Student: A tryptophan in a loop stands out at this site on holo-[acyl-carrier-protein] synthase, among hydrophobic side chains and several arginines.

The target is: MRSPSAGRAGRPHERPGRMIIGIGVDLCSVEHIGGVIERCGQRFLDRCFTEREQAECGTGPSMVKRYAARFAAKEALMKAVGLGWTGGMRFIDVSVHHSEKGKPSLILEGFAAEYAAGLGATSAHVTLSHEKDMAIAVVILEGP

The starting minibinder, 63 residues long, is: MRIYSFSEMKEIIAEFGSDSGKEALEKFEEKENNGEPFTEGEEEMLEILIMLAEVYEEEFENR

Predicted structure:
Amino acid sequence: MRSPSAGRAGRPHERPGRMIIGIGVDLCSVEHIGGVIERCGQRFLDRCFTEREQAECGTGPSMVKRYAARFAAKEALMKAVGLGWTGGMRFIDVSVHHSEKGKPSLILEGFAAEYAAGLGATSAHVTLSHEKDMAIAVVILEGP
Amino acid sequence: MRIYSFSEMKEIIAEFGSDSGKEALEKFEEKENNGEPFTEGEEEMLEILIMLAEVYEEEFENR
């Protein structure tokens, strides 16, 4: 049983509820991901990306960098929790959704959600970027 | 369909810079050596690693 000290609200040196539980970063080659999509097709997409992620990545020339960025985000989450590709981790349980204004959100489900919650995480943040052949994602897990 | 040994896959994965993938392969190899079955999740992750490795090898050979 985790038993943090009795509540510390009101102490002058404590702030409510925000600690970094984990941080992860990953770089992903757009060309490599494009090659996997070309060779393995829908099987690769279905193993790694939810239906909603696939819909957001769309079709056409820019889809590959969108997939690469999301792949990087999933790996970054796996690094942030310290488990990597092992245990019960599944790529489809870590997904990226964009708001109407294009802000990315990281959605954890299944084992990934339970494991992160067990570490004390109550929220997850993600940012994505790409340049030339590289996509990058950074994930930060926060908790009380 | 696995056409590479764990040792070969670890070398390929290390070349494209996936420390997490190499670490996972070490754990999968240990389970196989101990006679432990893979879970569905582990089989899924191994399948993904195989796809990444096979494509990386083809790209190297064609360049």

Tutor: That is the target's Trp85, and the binder meets the site mainly through its third helix. All structures and binding outcomes here are predicted by computer, and none is measured.

Student: Each variant makes substitutions in the binder's running best. Is E44D with L52F a predicted gain, a loss, or neutral?

Tutor: Neutral, so the start remains the running best. The shorter Asp44 forms its salt bridge with the target's Arg47 instead of Arg90. Phe52 gives up leucine's contacts with the target's His32 and Trp85, keeps Phe71, and reaches Ile33, Val36 and Phe44. These exchanges may roughly cancel.

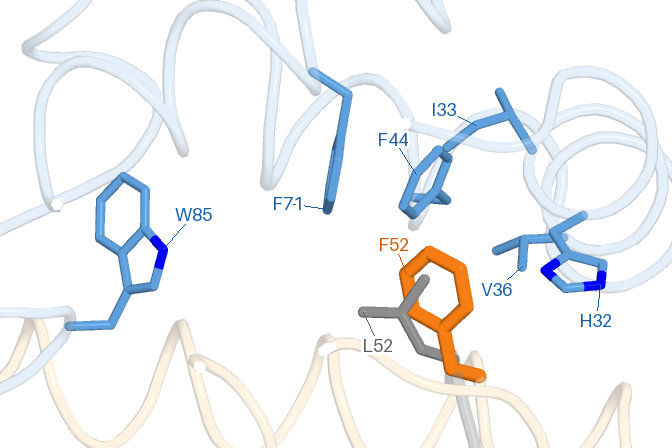
L52F is shown near the target's Val36, Phe44 and Phe71, with the old side chain gray, the new one orange and target residues blue. These views use one predicted model apiece and draw its polar contacts as dashes; a bond that most other predictions lack is treated as absent in the text.

Student: Consider F16M with L52F. Does it raise, lower or preserve predicted binding?

Tutor: It preserves it, and neither substitution is kept. Phe52 reaches the same hydrophobic patch, while Met16 only grazes the target's His32, where phenylalanine rested. A bigger ring fits at position 52, with no net benefit in this pairing.

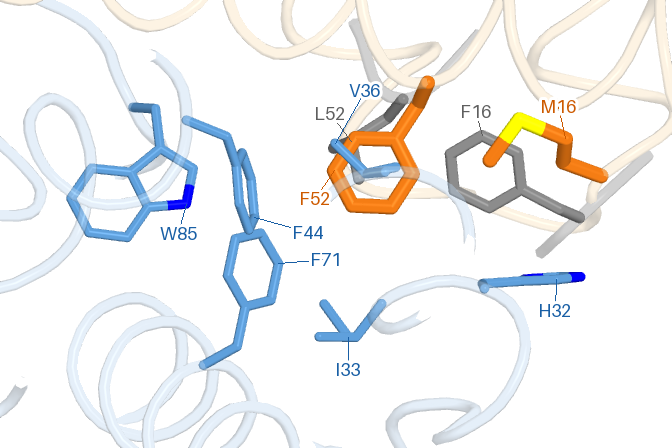
L52F and F16M are shown with the target's His32, Val36, Phe44 and Phe71.

Student: Would V55L with E59D be preferred over the running best?

Tutor: No, it is predicted to bind far worse, and cannot be placed reliably. The binder's Val55 lies against the target's His32, Gly35, Val36 and Arg39, whereas Glu59 hardly reaches the surface. Leucine may be too long for that close fit, though neither substitution is tested alone.

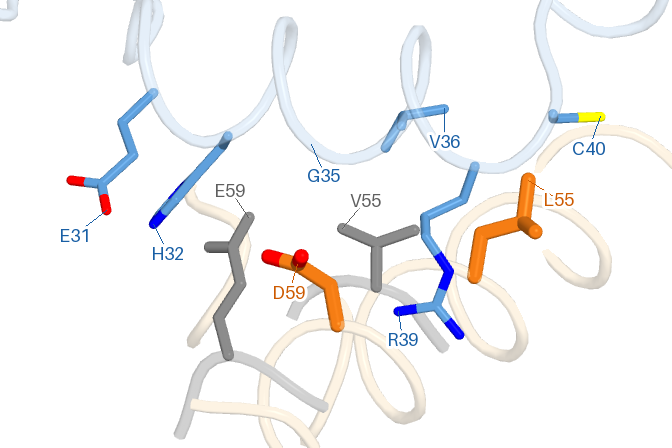
V55L and E59D are shown with the target's His32, Gly35, Val36 and Arg39.

Student: Good or bad for binding: E42P with L49M?

Tutor: Very bad in the prediction, with no dependable binding pose. The binder's Glu42 only brushes the target's Gly87, and Leu49 leans on Trp85. Proline could disturb the third helix, and methionine could fit the tryptophan less well.

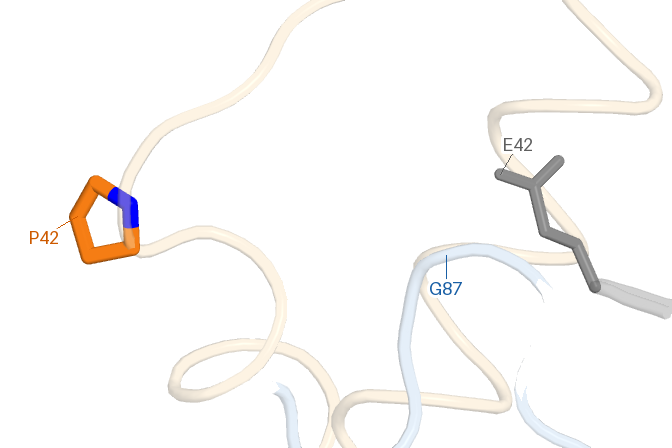
E42P is shown near the target's Gly87, with the variant laid onto the earlier design's pose.

Student: How would you label S20D with Y56F: gain, loss or neutral?

Tutor: A predicted gain, and it becomes the running best. Serine had little contact, but Asp20 settles against the target's Lys79 and Gly84. The lysine's positive charge may offset the repulsion from nearby Glu75. Phe56 keeps tyrosine's contact with the target's His32, so the hydroxyl seems dispensable. The binder's Leu52 loses His32 and Phe71, yet the pair comes out ahead.

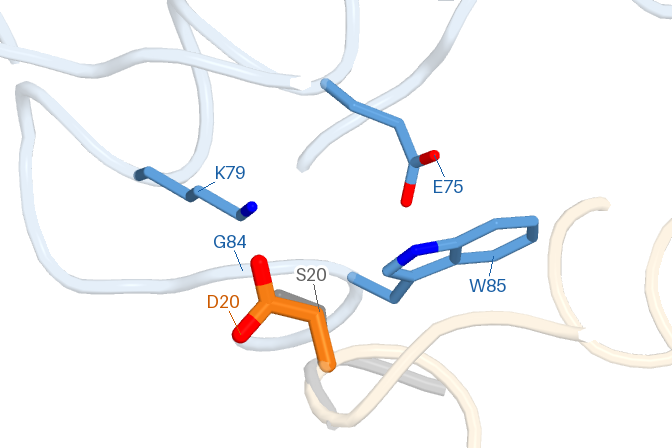
S20D is shown with the target's Glu75, Lys79, Gly84 and Trp85.

Student: What do E44I and E59P do to predicted binding?

Tutor: They lower it. Ile44 still touches the target's Arg47 but cannot make glutamate's salt bridges to Arg47 and Arg90. Pro59 loses a hydrogen bond to the target's His32. Either polar loss could matter.

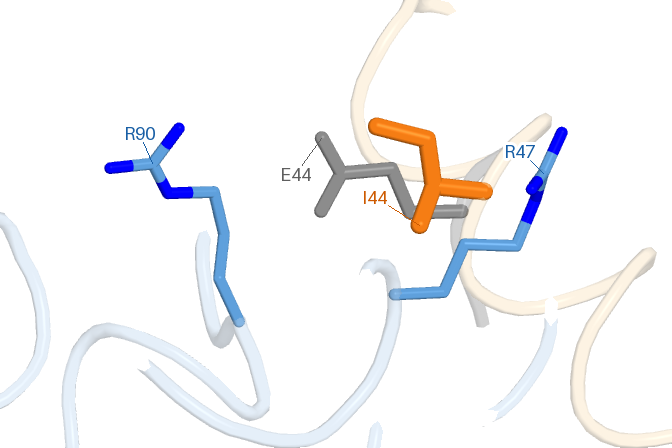
E44I is shown with the target's Arg47 and Arg90.

Student: Is G41A with E54D preferable to the running best?

Tutor: Yes, it is predicted to bind better, and both substitutions carry forward. Glycine scarcely touched the target's Met89, while Ala41 nestles against Gly88 and Arg90. Alanine also generally steadies a helix. Asp54 forms a salt bridge and a backbone hydrogen bond with the target's Arg39, which glutamate hardly engaged in the previous running best. Both could contribute.

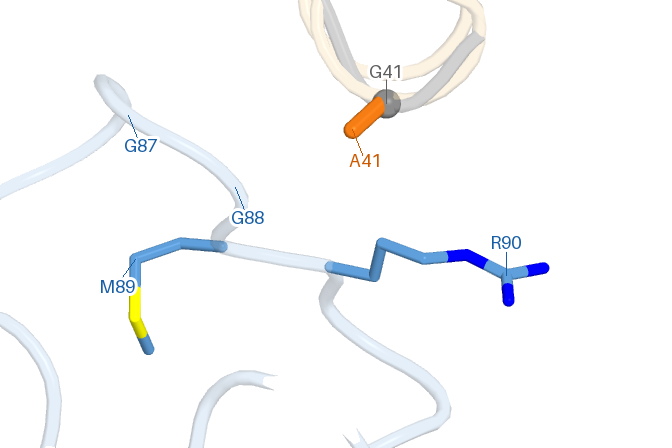
G41A is shown with the target's Gly88, Met89 and Arg90.

Student: Are K27Y and L49V good or bad for binding?

Tutor: Bad, by prediction. Tyr27 still meets the target's Thr86 and Val49 still meets Trp85, but the binder's Met45 loses Met78 and Arg90, and its Ile48 loses Trp85. The substitutions may shift their neighbors and loosen the hydrophobic center.

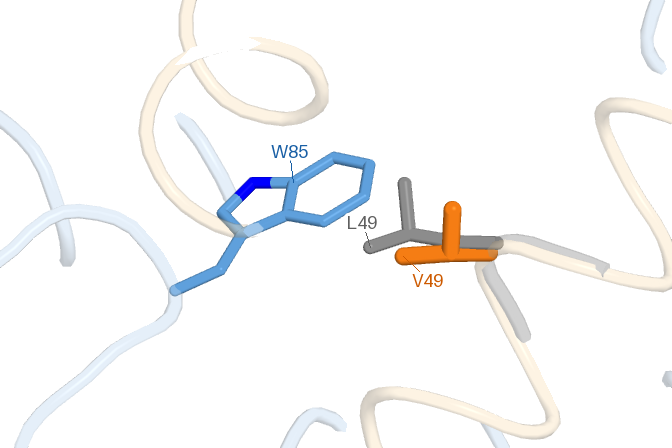
L49V is shown beside the target's Trp85.

Student: Gain, loss or neutral for I48Y with E59H?

Tutor: A large predicted loss, leaving the binder's position uncertain. Its Ile48 sits among the target's Arg47, Cys48, Trp85 and Phe91, where a long ring with a polar tip plausibly lacks room. Glu59 only skims the target's His32, making it the less likely cause.

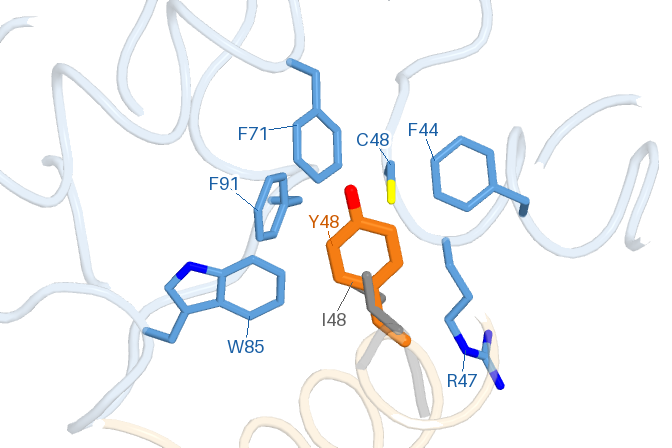
I48Y is shown among the target's Arg47, Cys48, Trp85 and Phe91, with the variant laid onto the earlier design's pose.

Student: Take K10I with E57M. Does predicted binding rise, fall or hold?

Tutor: It rises, giving a new running best. Neither position has a lasting target contact before or after. The binder's Ile48 adds the target's Phe71, but the contacts do not explain how these substitutions help.

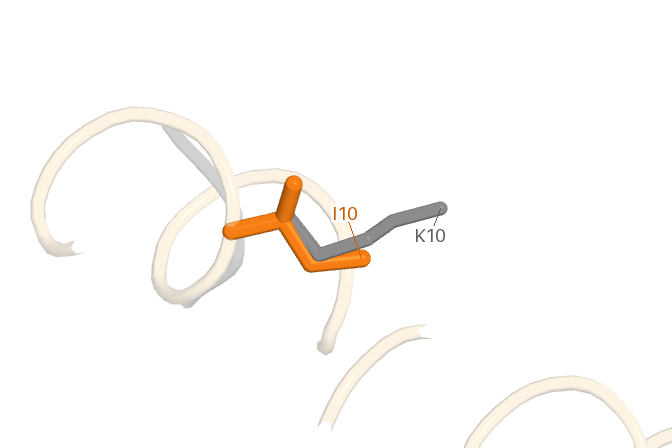
K10I is shown with no target residue close enough to draw.

Student: Would S18Q with E47L be favored over the running best?

Tutor: No, the running best is predicted to bind better. Gln18 loses serine's hydrogen bond to the target's Glu75. Leu47 lies against the target's Arg47 but forfeits glutamate's salt bridges to it and to Arg43. Nonpolar contact seems a poor exchange for these polar links.

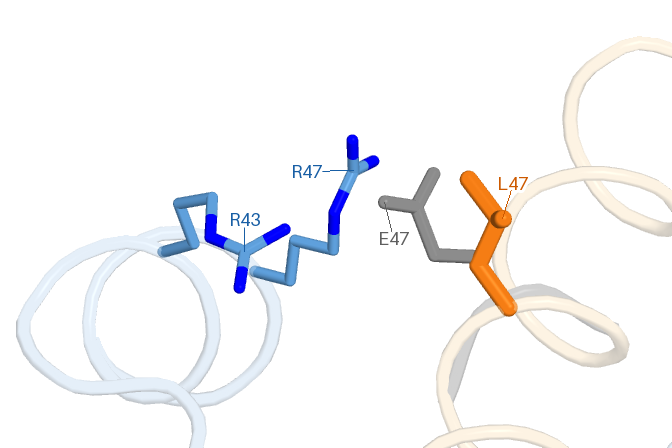
E47L is shown with the target's Arg43 and Arg47.

Student: Good or bad: F16L with E44P?

Tutor: Bad for predicted binding. Leu16 keeps little of the contact with the target's His32. Pro44 loses the salt bridge to the target's Arg90, hardly reaches Arg47, and may strain the helix. Position 44 has now accepted another acid, while both variants that remove its charge fare worse.

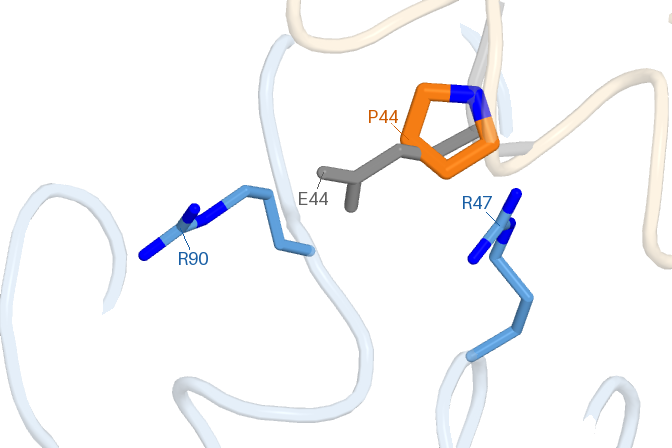
E44P is shown with the target's Arg47 and Arg90.

Student: Which label fits I48T with F56W?

Tutor: A large predicted loss. The smaller, polar Thr48 keeps the target's Arg47 and Phe91 but loses Cys48, Phe71 and Trp85. The binder's Met45 also loses Met78 and Met89, while Trp56 still meets His32. Taken with the tyrosine variant, this suggests that position 48 needs a medium-sized hydrophobic side chain.

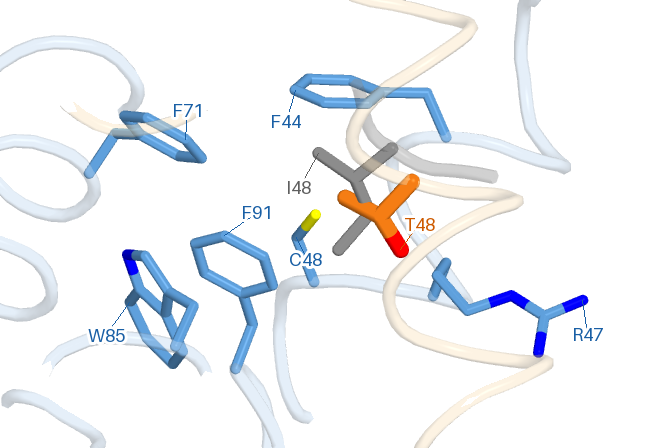
I48T is shown with the target's Cys48, Phe71, Trp85 and Phe91.

Student: Do L49M and D54W raise, lower or preserve predicted binding?

Tutor: They lower it sharply. Trp54 lies against the target's Arg39 and Cys40 but cannot keep aspartate's salt bridge. Met49 still touches the target's Trp85. The missing charge is a plausible cause, but both variants containing L49M fare far worse, so methionine is suspect too.

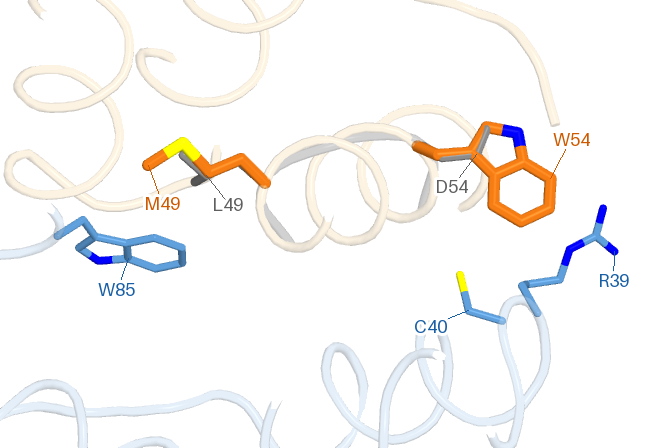
D54W and L49M are shown with the target's Arg39, Cys40 and Trp85.

Student: Would you prefer F28Y with L52F to the running best?

Tutor: No, its predicted binding is weaker. Tyr28 gains a hydrogen bond to the backbone of the target's Trp85, and Phe52 leaves Trp85 for Ile33, Val36, Phe44 and Phe71. However, the binder's Ser18 loses its bond to Glu75, Met45 loses Met78, and Asp20 nears the target's like-charged Asp26. Those costs may outweigh the new contacts.

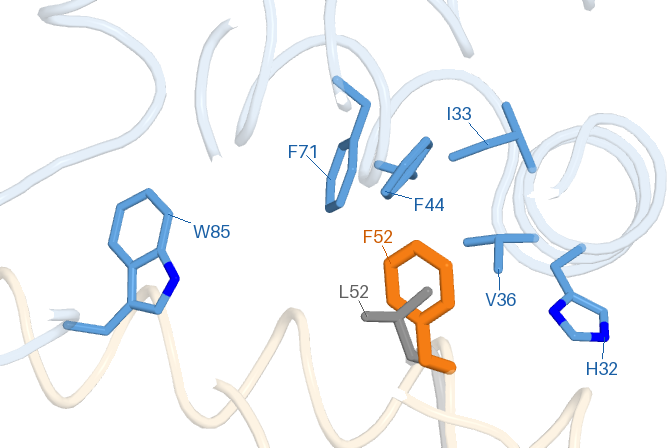
L52F is shown with the target's Ile33, Val36, Phe44, Phe71 and Trp85.

Student: And are F16A and L52I good or bad?

Tutor: Very bad, according to the prediction. Ala16 is nearly out of reach of the target's His32. Ile52, branched closer to the backbone than leucine, only grazes the target's Val36, Phe71 and Trp85. Thinner packing at both places could account for the drop.

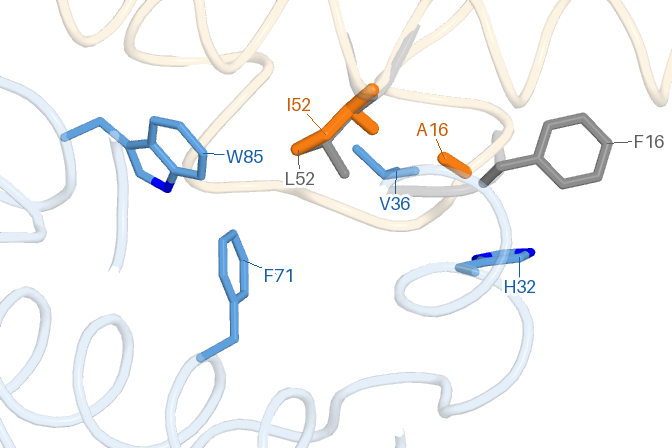
L52I and F16A are shown with the target's His32, Val36, Phe71 and Trp85.

Student: Which design comes out best overall?

Tutor: The one carrying S20D, Y56F, G41A, E54D, K10I and E57M. It is predicted to bind far better than the start, with a confidently modelled interface.

Its sequence is: MRIYSFSEMIEIIAEFGSDDGKEALEKFEEKENNGEPFTEAEEEMLEILIMLADVFMEEFENR

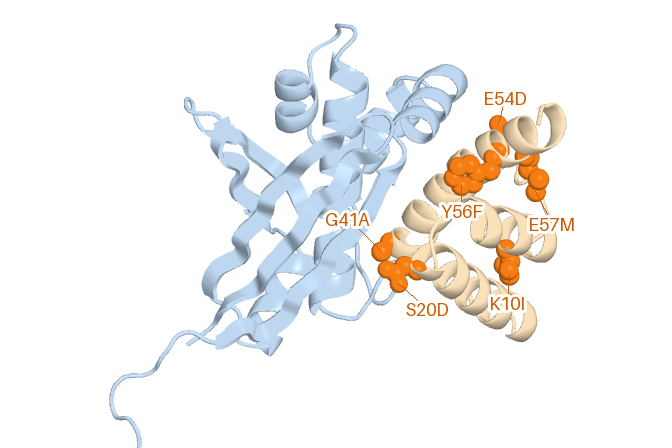
The final complex is shown with the target pale blue, the binder pale orange and side chains that differ from the start as orange spheres.

Student: So what does this target want from a binder?

Tutor: The predictions favor a hydrophobic center with acidic edges, though paired substitutions leave individual effects uncertain. The binder's Met45, Ile48, Leu49 and Leu52 gather around the target's Trp85. Its Met51 covers Cys40 and Phe44, its compact Val55 fits beside Gly35 and Val36, and its Phe16 and Phe56 rest against His32.

At the edges, they favor acids at binder positions 44, 47, 54 and 58, facing the target's Arg90, Arg47, Arg43 and Arg39. Small side chains suit the remaining contacts, with the binder's Ser18 bonding to Glu75, Asp20 beside Lys79 and Ala41 against Gly88.

They disfavor removing the acids at 44, 47 or 54, putting proline in the third helix, and reshaping Ile48, Leu49 or Val55. Extra contacts, like those of Phe52, do not by themselves improve predicted binding.